Target, the PINc domain of endoribonuclease Nob1 from Pyrococcus abyssi: LKLVLDSSVFIQGLDIEGYTTPKVVDEVKDRESRILLESLISSGKVKVVEPSKEALRAVKNAALKTGEIEELSEADLEVLALAYELKAEVFSDDYNVQN

Starting binder, a nanobody (VHH): EVQLVESGGGVVQPGGSLRLSCAASGFISSLESMYWYRQAAGIERELIASILPLNLTEYVDSVKGRFTISRDNSENTMYLQMNSLRAEDTGLYYCAKPANSGPLSFYPGGGVNLVWGQGTLVTVSS

Folding the sequences together gives this model.
């Protein structure tokens, strides 16, 4: 099971192994969150992977068809595209509150 | 609390078609995943088709090309169109969704709690 991590993981200071995307990395601006993110990347616990252009196009086209394109950030689109390409789950804090 | 109810099962000859429906008691957004599972006698429940965020779809190899998952969010209903049915497709068919309203879950994974319907029986017999 593969996990793709959105920015909320790093902003909340969660130490979780998985994949993330360049746009998510760009979104993490807080100093403490940035230090955590860089540490996880350098240790190899978090891998930064750009989704394929094919996967990104598929997700963008799907978002246009559903009318969701304006509600999703560029980072959201990358996370969805990478999760689609890798057949992975997207990790968010909603999963940790599985109540 | 969203509840799921399957319908459309029945008896069909090999090569035939059936369309299953999964009606949800509440709103299901296009960002929520939903799944079809099946269970043959004596076998563990098997994930066979997924409708993923933004209505992207995935299938296991044994049904790819024969089954089509879709949904109509205005009716809160998911469908499974089953064509070219075979005897090995016989079983109980369940729809499922993640228990939490997380819109970005692509696969249910072992740690994801699911809400299940009661199942609808499909019998493919000569």
């Amino acid at each position: 099971l593969k996990l793709v991590l959105d920015s909320s993981v790093f902003i909340q200071g969660l130490d979780i192994e998985g994949y993330t995307t360049p746009k998510v990395v760009d979104e993490v601006k807080d100093r403490e969150s940035r230090i955590l993110l860089e540490s996880l990347i350098s240790s190899g616990k978090v891998k930064v992977v750009e989704p394929s252009k094919e996967a990104l196009r598929a997700v963008k086209n799907a978002a246009l068809k559903t009318g969701e394109i304006e509600e999703l950030s560029e980072a959201d689109l990358e996370v969805l595209a990478l999760a689609y390409e890798l057949k992975a789950e997207v990790f968010s804090d909603d999963y940790n509150v599985q109540n | 609390e969203v509840q799921l109810v399957e319908s459309g099962g029945g008896v069909v000859q090999p090569g035939g078609s059936l369309r299953l429906s999964c009606a949800a008691s509440g709103f299901i957004s296009s960002l929520e995943s939903m799944y079809w599972y099946r269970q043959a006698a004596g076998i563990e429940r098997e994930l066979i088709a997924s409708i993923l965020p933004l209505n992207l779809t995935e299938y296991v190899d044994s049904v790819k090309g024969r089954f089509t998952i879709s949904r109509d969010n205005s009716e809160n209903t998911m469908y499974l169109q089953m064509n070219s049915l075979r005897a090995e497709d016989t079983g109980l068919y369940y729809c499922a969704k993640p228990a939490n309203s997380g819109p970005l879950s692509f696969y249910p994974g072992g740690g994801v709690n699911l809400v299940w319907g009661q199942g609808t029986l499909v019998t493919v017999s000569s």

The site combines a helical surface, including target A62, A63, L80, A83 and Y84, with a loop running from K87 to V90. Binder L52, L54 and L56 in CDR2 lie against the helical part, while L104 and F106 in CDR3 reach target V90. Binder S30 hydrogen-bonds to target E68, and binder E58 pairs with target K87.

Residues are numbered sequentially along each chain, not by an antibody scheme. Every structure and outcome here is computed, with nothing measured experimentally.

## Variant 1: F106W

Binder F106, which rests against target L80, A83, Y84 and V90, becomes tryptophan. By the model, this variant is less likely to bind than the start. It has no reliable placement on the target, perhaps because the larger ring fits poorly.

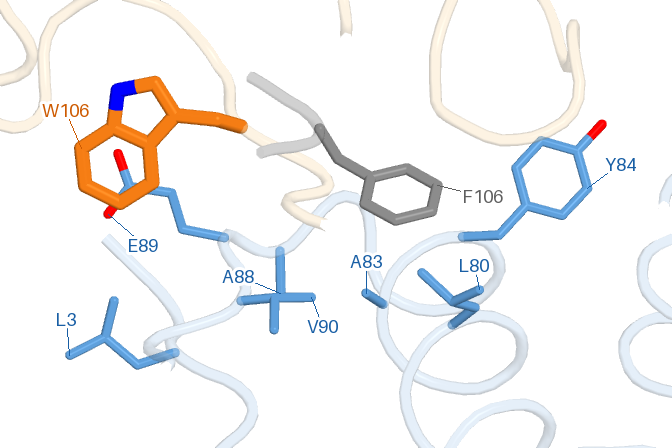
F106W near target L80, A83, Y84 and V90, with the old side chain gray, the new one orange and target residues blue. Dashes in these pictures mark polar contacts in a single prediction; the text counts only contacts that most of the models share.

## Variant 2: E58N

Asparagine replaces binder E58, the salt-bridge partner of target K87. Binding becomes less likely in the model, and the start remains the running best. No dependable complex emerges. A neutral amide cannot form a salt bridge, so the charge probably matters.

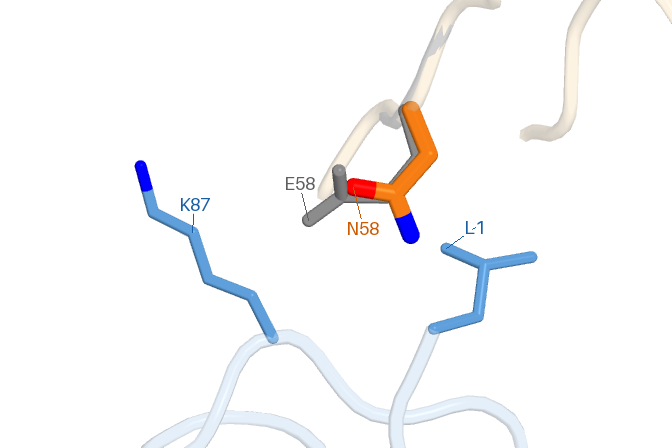
E58N near target L1 and K87, with the old binder overlaid on the new pose.

## Variant 3: L104Y

Binder L104, which touches target V90, becomes tyrosine. The model finds this variant more likely to bind, making it the running best. Y104 reaches target L80 as well as V90 and forms a backbone-to-backbone hydrogen bond with V90. That bond does not use the ring, so the gain may partly reflect better seating of CDR3. Binder Y107 also moves from target K87 to L1.

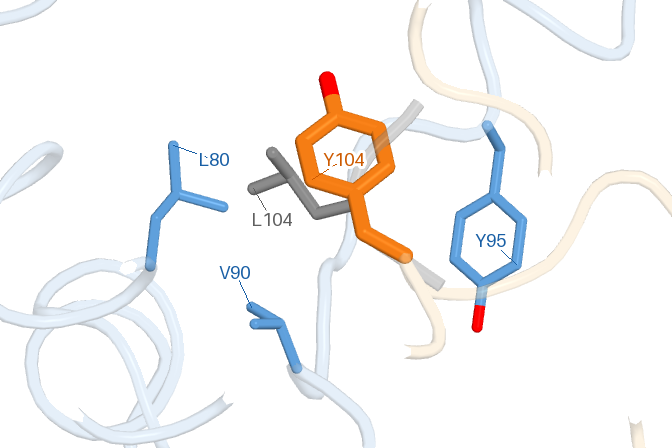
L104Y beside target L80, V90 and Y95.

## Variant 4: L31A, L54V, F106A

These binder side chains all shrink. L31 grazes target E68, L54 covers A62 and A63, and F106 meets L80, A83 and Y84 while its backbone hydrogen-bonds to that of A88. The variant is predicted to be far less likely to bind, and its position is uncertain. Lost hydrophobic packing is plausible, though no single change can be blamed.

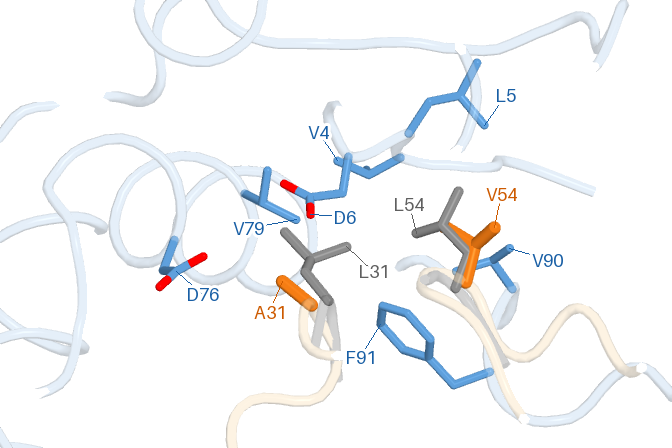
L54V and L31A with target D6, D76, V79 and V90, the old binder overlaid on the new pose.

## Variant 5: E58H, S101Y, Y107K

Before these changes, binder E58 pairs with target K87, S101 brushes Q98, and Y107 leans on L1. The model makes binding far less likely and offers no trustworthy pose. Losing the salt bridge would fit variant 2, but the other changes may contribute.

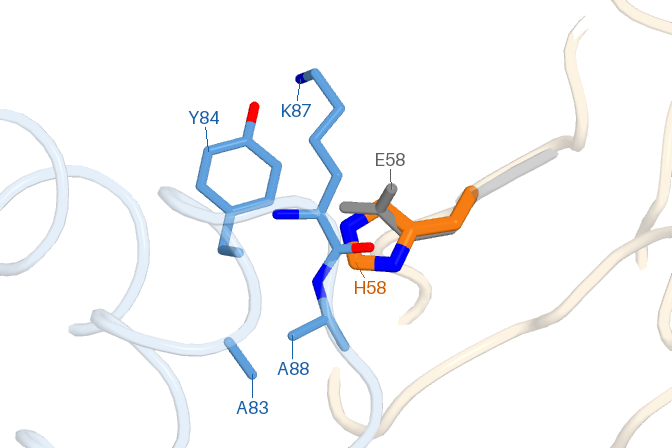
E58H near target Y84 and K87, with the old binder superimposed on the new pose.

## Variant 6: Y107E

Glutamate replaces binder Y107, which lies against target L1. This variant is more likely to bind, by the model, and becomes the running best. E107 only skims target L1, K87 and A88, while binder P108 settles against K87. A negative charge near that lysine may help, although E107 forms no salt bridge.

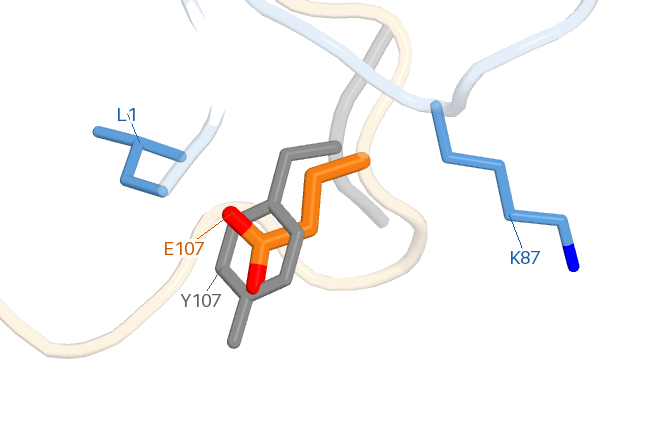
Y107E beside target L1 and K87.

## Variant 7: P103W

Binder P103, in contact with target E89 and Y95, becomes tryptophan. The predicted chance of binding is about the same, so the change is not kept. W103 touches target L3, E89, F91 and Q98 and hydrogen-bonds to E89, while binder P108 leaves K87. Gains and losses may cancel: a broader footprint need not improve a design.

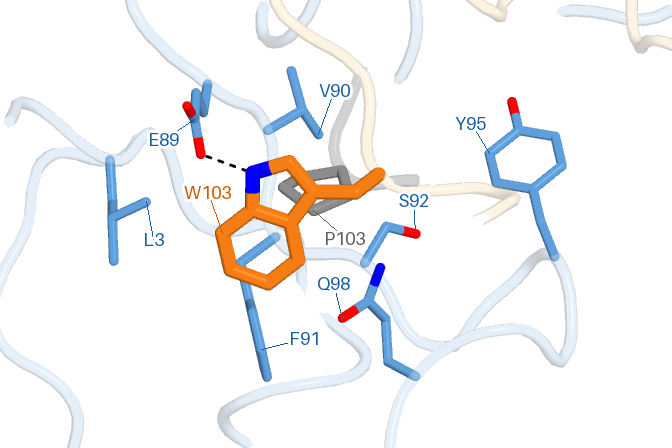
P103W among target L3, E89, F91 and Q98.

## Variant 8: S30N, N55D, P103L

In the running best, binder S30 hydrogen-bonds to target E68, N55 just reaches T66, and P103 meets E89 and Y95. With these changes the model finds binding about as likely, and none is carried forward. N30 keeps the hydrogen bond and D55 sits more closely against T66, but L103 only grazes E89 and N96, possibly an even trade.

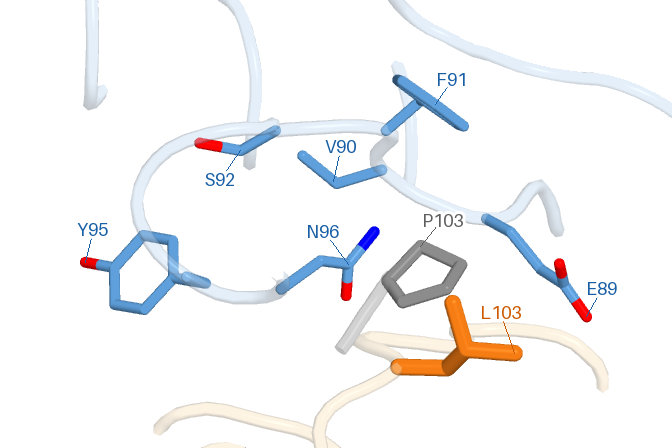
P103L near target E89, Y95 and N96.

## Variant 9: S30N, N100T, Y104I

Binder S30 bonds to target E68, N100 lightly touches Y95, and Y104 holds the backbone bond to V90. Together, the changes make binding more likely in the model, giving a new running best. N30 rests on target T66, T100 has no consistent partner, and I104 packs against V90 while retaining the backbone bond. Isoleucine favors extended backbones, which could suit this pairing, but its contribution is not isolated.

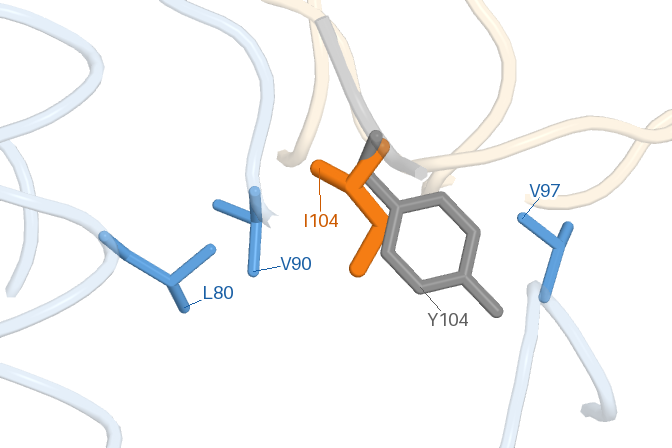
Y104I beside target L80, V90 and V97.

## Variant 10: I104F, F106V, P108Q

Binder I104 pairs with target V90, F106 nestles among L80, A83, Y84 and K87, and P108 touches K87. Changing them leaves the variant far less likely to bind, by the model. It cannot be placed with confidence. Adding bulk at 104 while removing it at 106 may spoil the fit of CDR3.

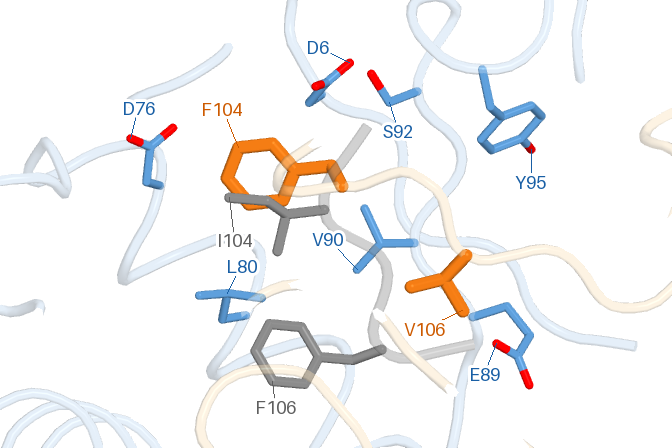
I104F and F106V with target L80, E89 and V90, the old binder overlaid on the new pose.

## Variant 11: L54M, S101Y, P103K

Binder L54 covers target A62 and A63, S101 brushes V97, and P103 rests on E89. The model judges the variant slightly less likely to bind, so the running best stands. M54 additionally reaches target V59 and L80, K103 forms a salt bridge with E89, and Y101 finds no lasting contact. Binder P108 loses K87, but the contacts do not clearly explain the dip.

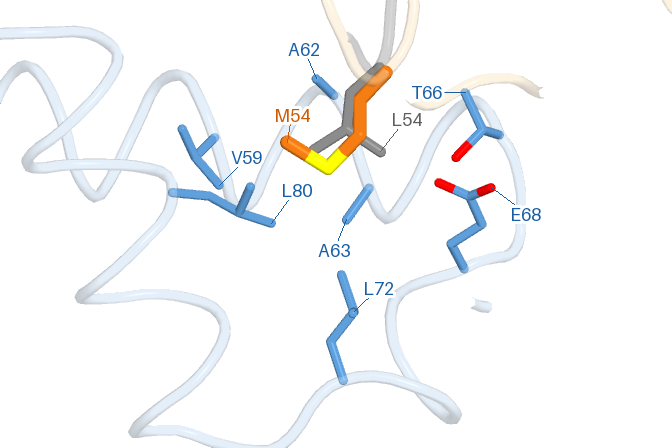
L54M among target V59, A62, A63 and L80.

## Variant 12: N30S, F106L, E107F

Binder N30 touches target T66, F106 occupies the patch around A83 and Y84, and E107 skims L1, K87 and A88. After these changes, modelled binding is far less likely. The binder shifts: L106 retains only A83, F107 takes over Y84 and K87, and S30 hydrogen-bonds to E68 and Q98. Binder I104 also loses its packing against V90. Moving the aromatic ring along the loop may pull CDR3 out of place.

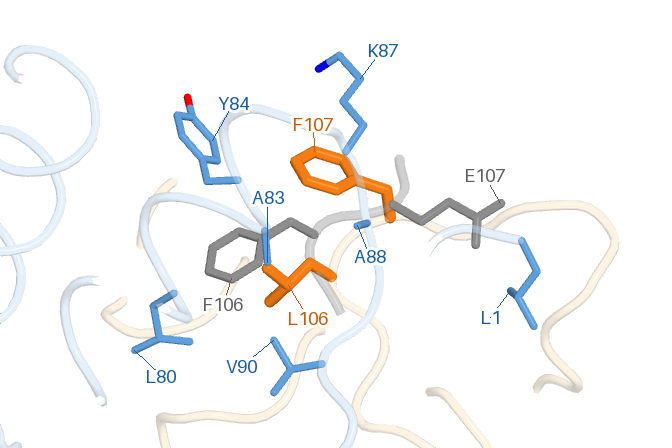
F106L and E107F near target A83, Y84 and K87.

## Variant 13: N30S, I104L, F106I

Here the changes affect binder N30 at target T66, I104 at V90, and F106 at the patch around A83 and Y84. The prediction is that binding is far less likely, with no well-defined complex. S30 and L104 were both tolerated in the start, which casts suspicion on losing the F106 ring without proving it responsible.

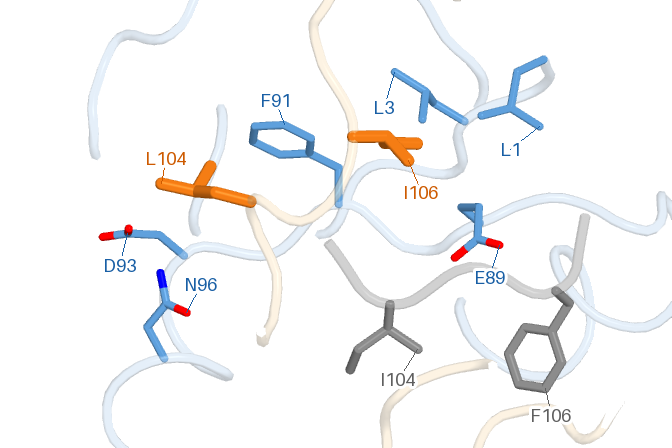
F106I and I104L with target L3, E89 and F91, the old binder superimposed on the new pose.

## Variant 14: P103N

Asparagine replaces binder P103, which lies against target E89. By the model the variant is more likely to bind, and it becomes the running best. N103 hydrogen-bonds to E89. Since W103 and K103 also engaged E89 in variants that brought no gain, the advantage may lie in doing so with a compact side chain.

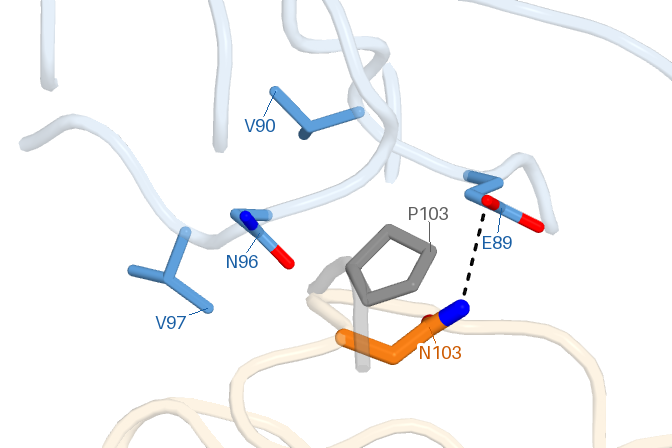
P103N beside target E89, V90, N96 and V97.

## Variant 15: N30Q, N55Q, F106E

Binder N30 rests on target T66, N55 grazes it, and F106 contacts L80, A83, Y84 and K87. This variant comes out far less likely to bind in the model. None of the new residues holds a stable contact, the binder moves, and the hydrogen bonds from N103 and I104 disappear. Placing a charge on a largely hydrophobic patch is a likely cause, though it is not tested alone.

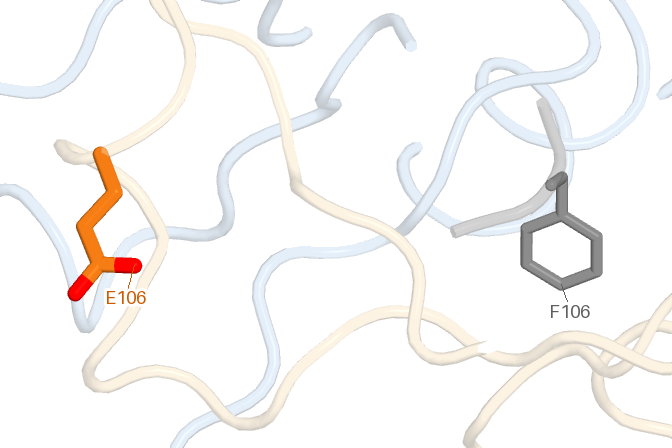
F106E, with no target residue near enough to draw.

## Variant 16: N30S

Binder N30, lying against target T66, returns to serine. The modelled likelihood of binding hardly moves, so N30 stays. S30 regains the hydrogen bond to target E68, while binder N103 loses its bond to E89. Either residue seems acceptable, suggesting that the gain in variant 9 owes more to N100T, Y104I or both.

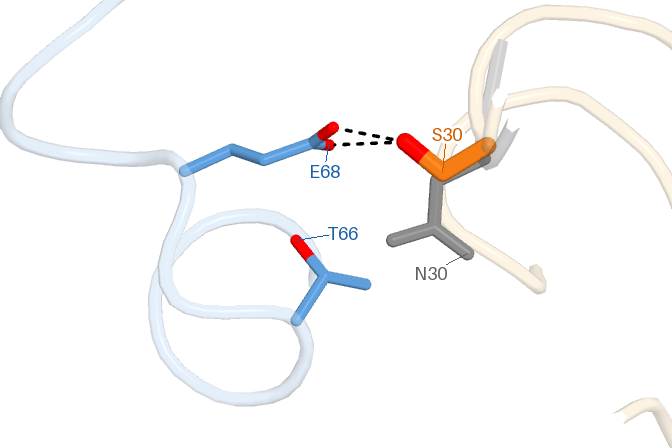
N30S beside target T66 and E68.

## The resulting design

The overall best is variant 14, which carries S30N, N100T, P103N, L104I and Y107E. By the model, it is far more likely to bind than the start, and its interface is predicted with confidence.

Final sequence: EVQLVESGGGVVQPGGSLRLSCAASGFISNLESMYWYRQAAGIERELIASILPLNLTEYVDSVKGRFTISRDNSENTMYLQMNSLRAEDTGLYYCAKPATSGNISFEPGGGVNLVWGQGTLVTVSS

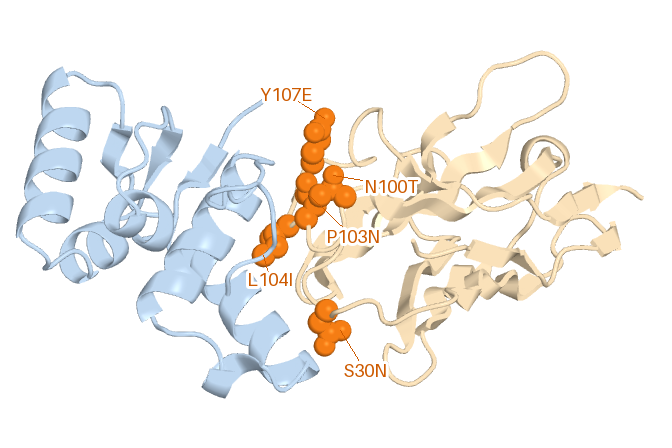
The whole final complex, with the target pale blue, the binder pale orange and side chains that differ from the start as orange spheres.

## What this target wants

The predictions favor phenylalanine at binder position 106, against target L80, A83, Y84 and K87, with a backbone bond to A88. Every variant replacing it fares worse, although only tryptophan is tried alone. Nearby, they favor a hydrophobic residue at 104 that allows backbone pairing with target V90, as isoleucine does, and a compact hydrogen-bonding residue at 103 facing target E89.

Around target K87, the favored arrangement has binder E58 forming a salt bridge, glutamate rather than tyrosine at 107, and P108 in contact. Binder L54 and L56 provide hydrophobic cover around target A62, though neither is changed in isolation. Position 30 accepts serine or asparagine.

The predictions argue against resizing or charging binder residue 106, removing the charge at 58, or adding bulk at 103 simply to touch more of the target.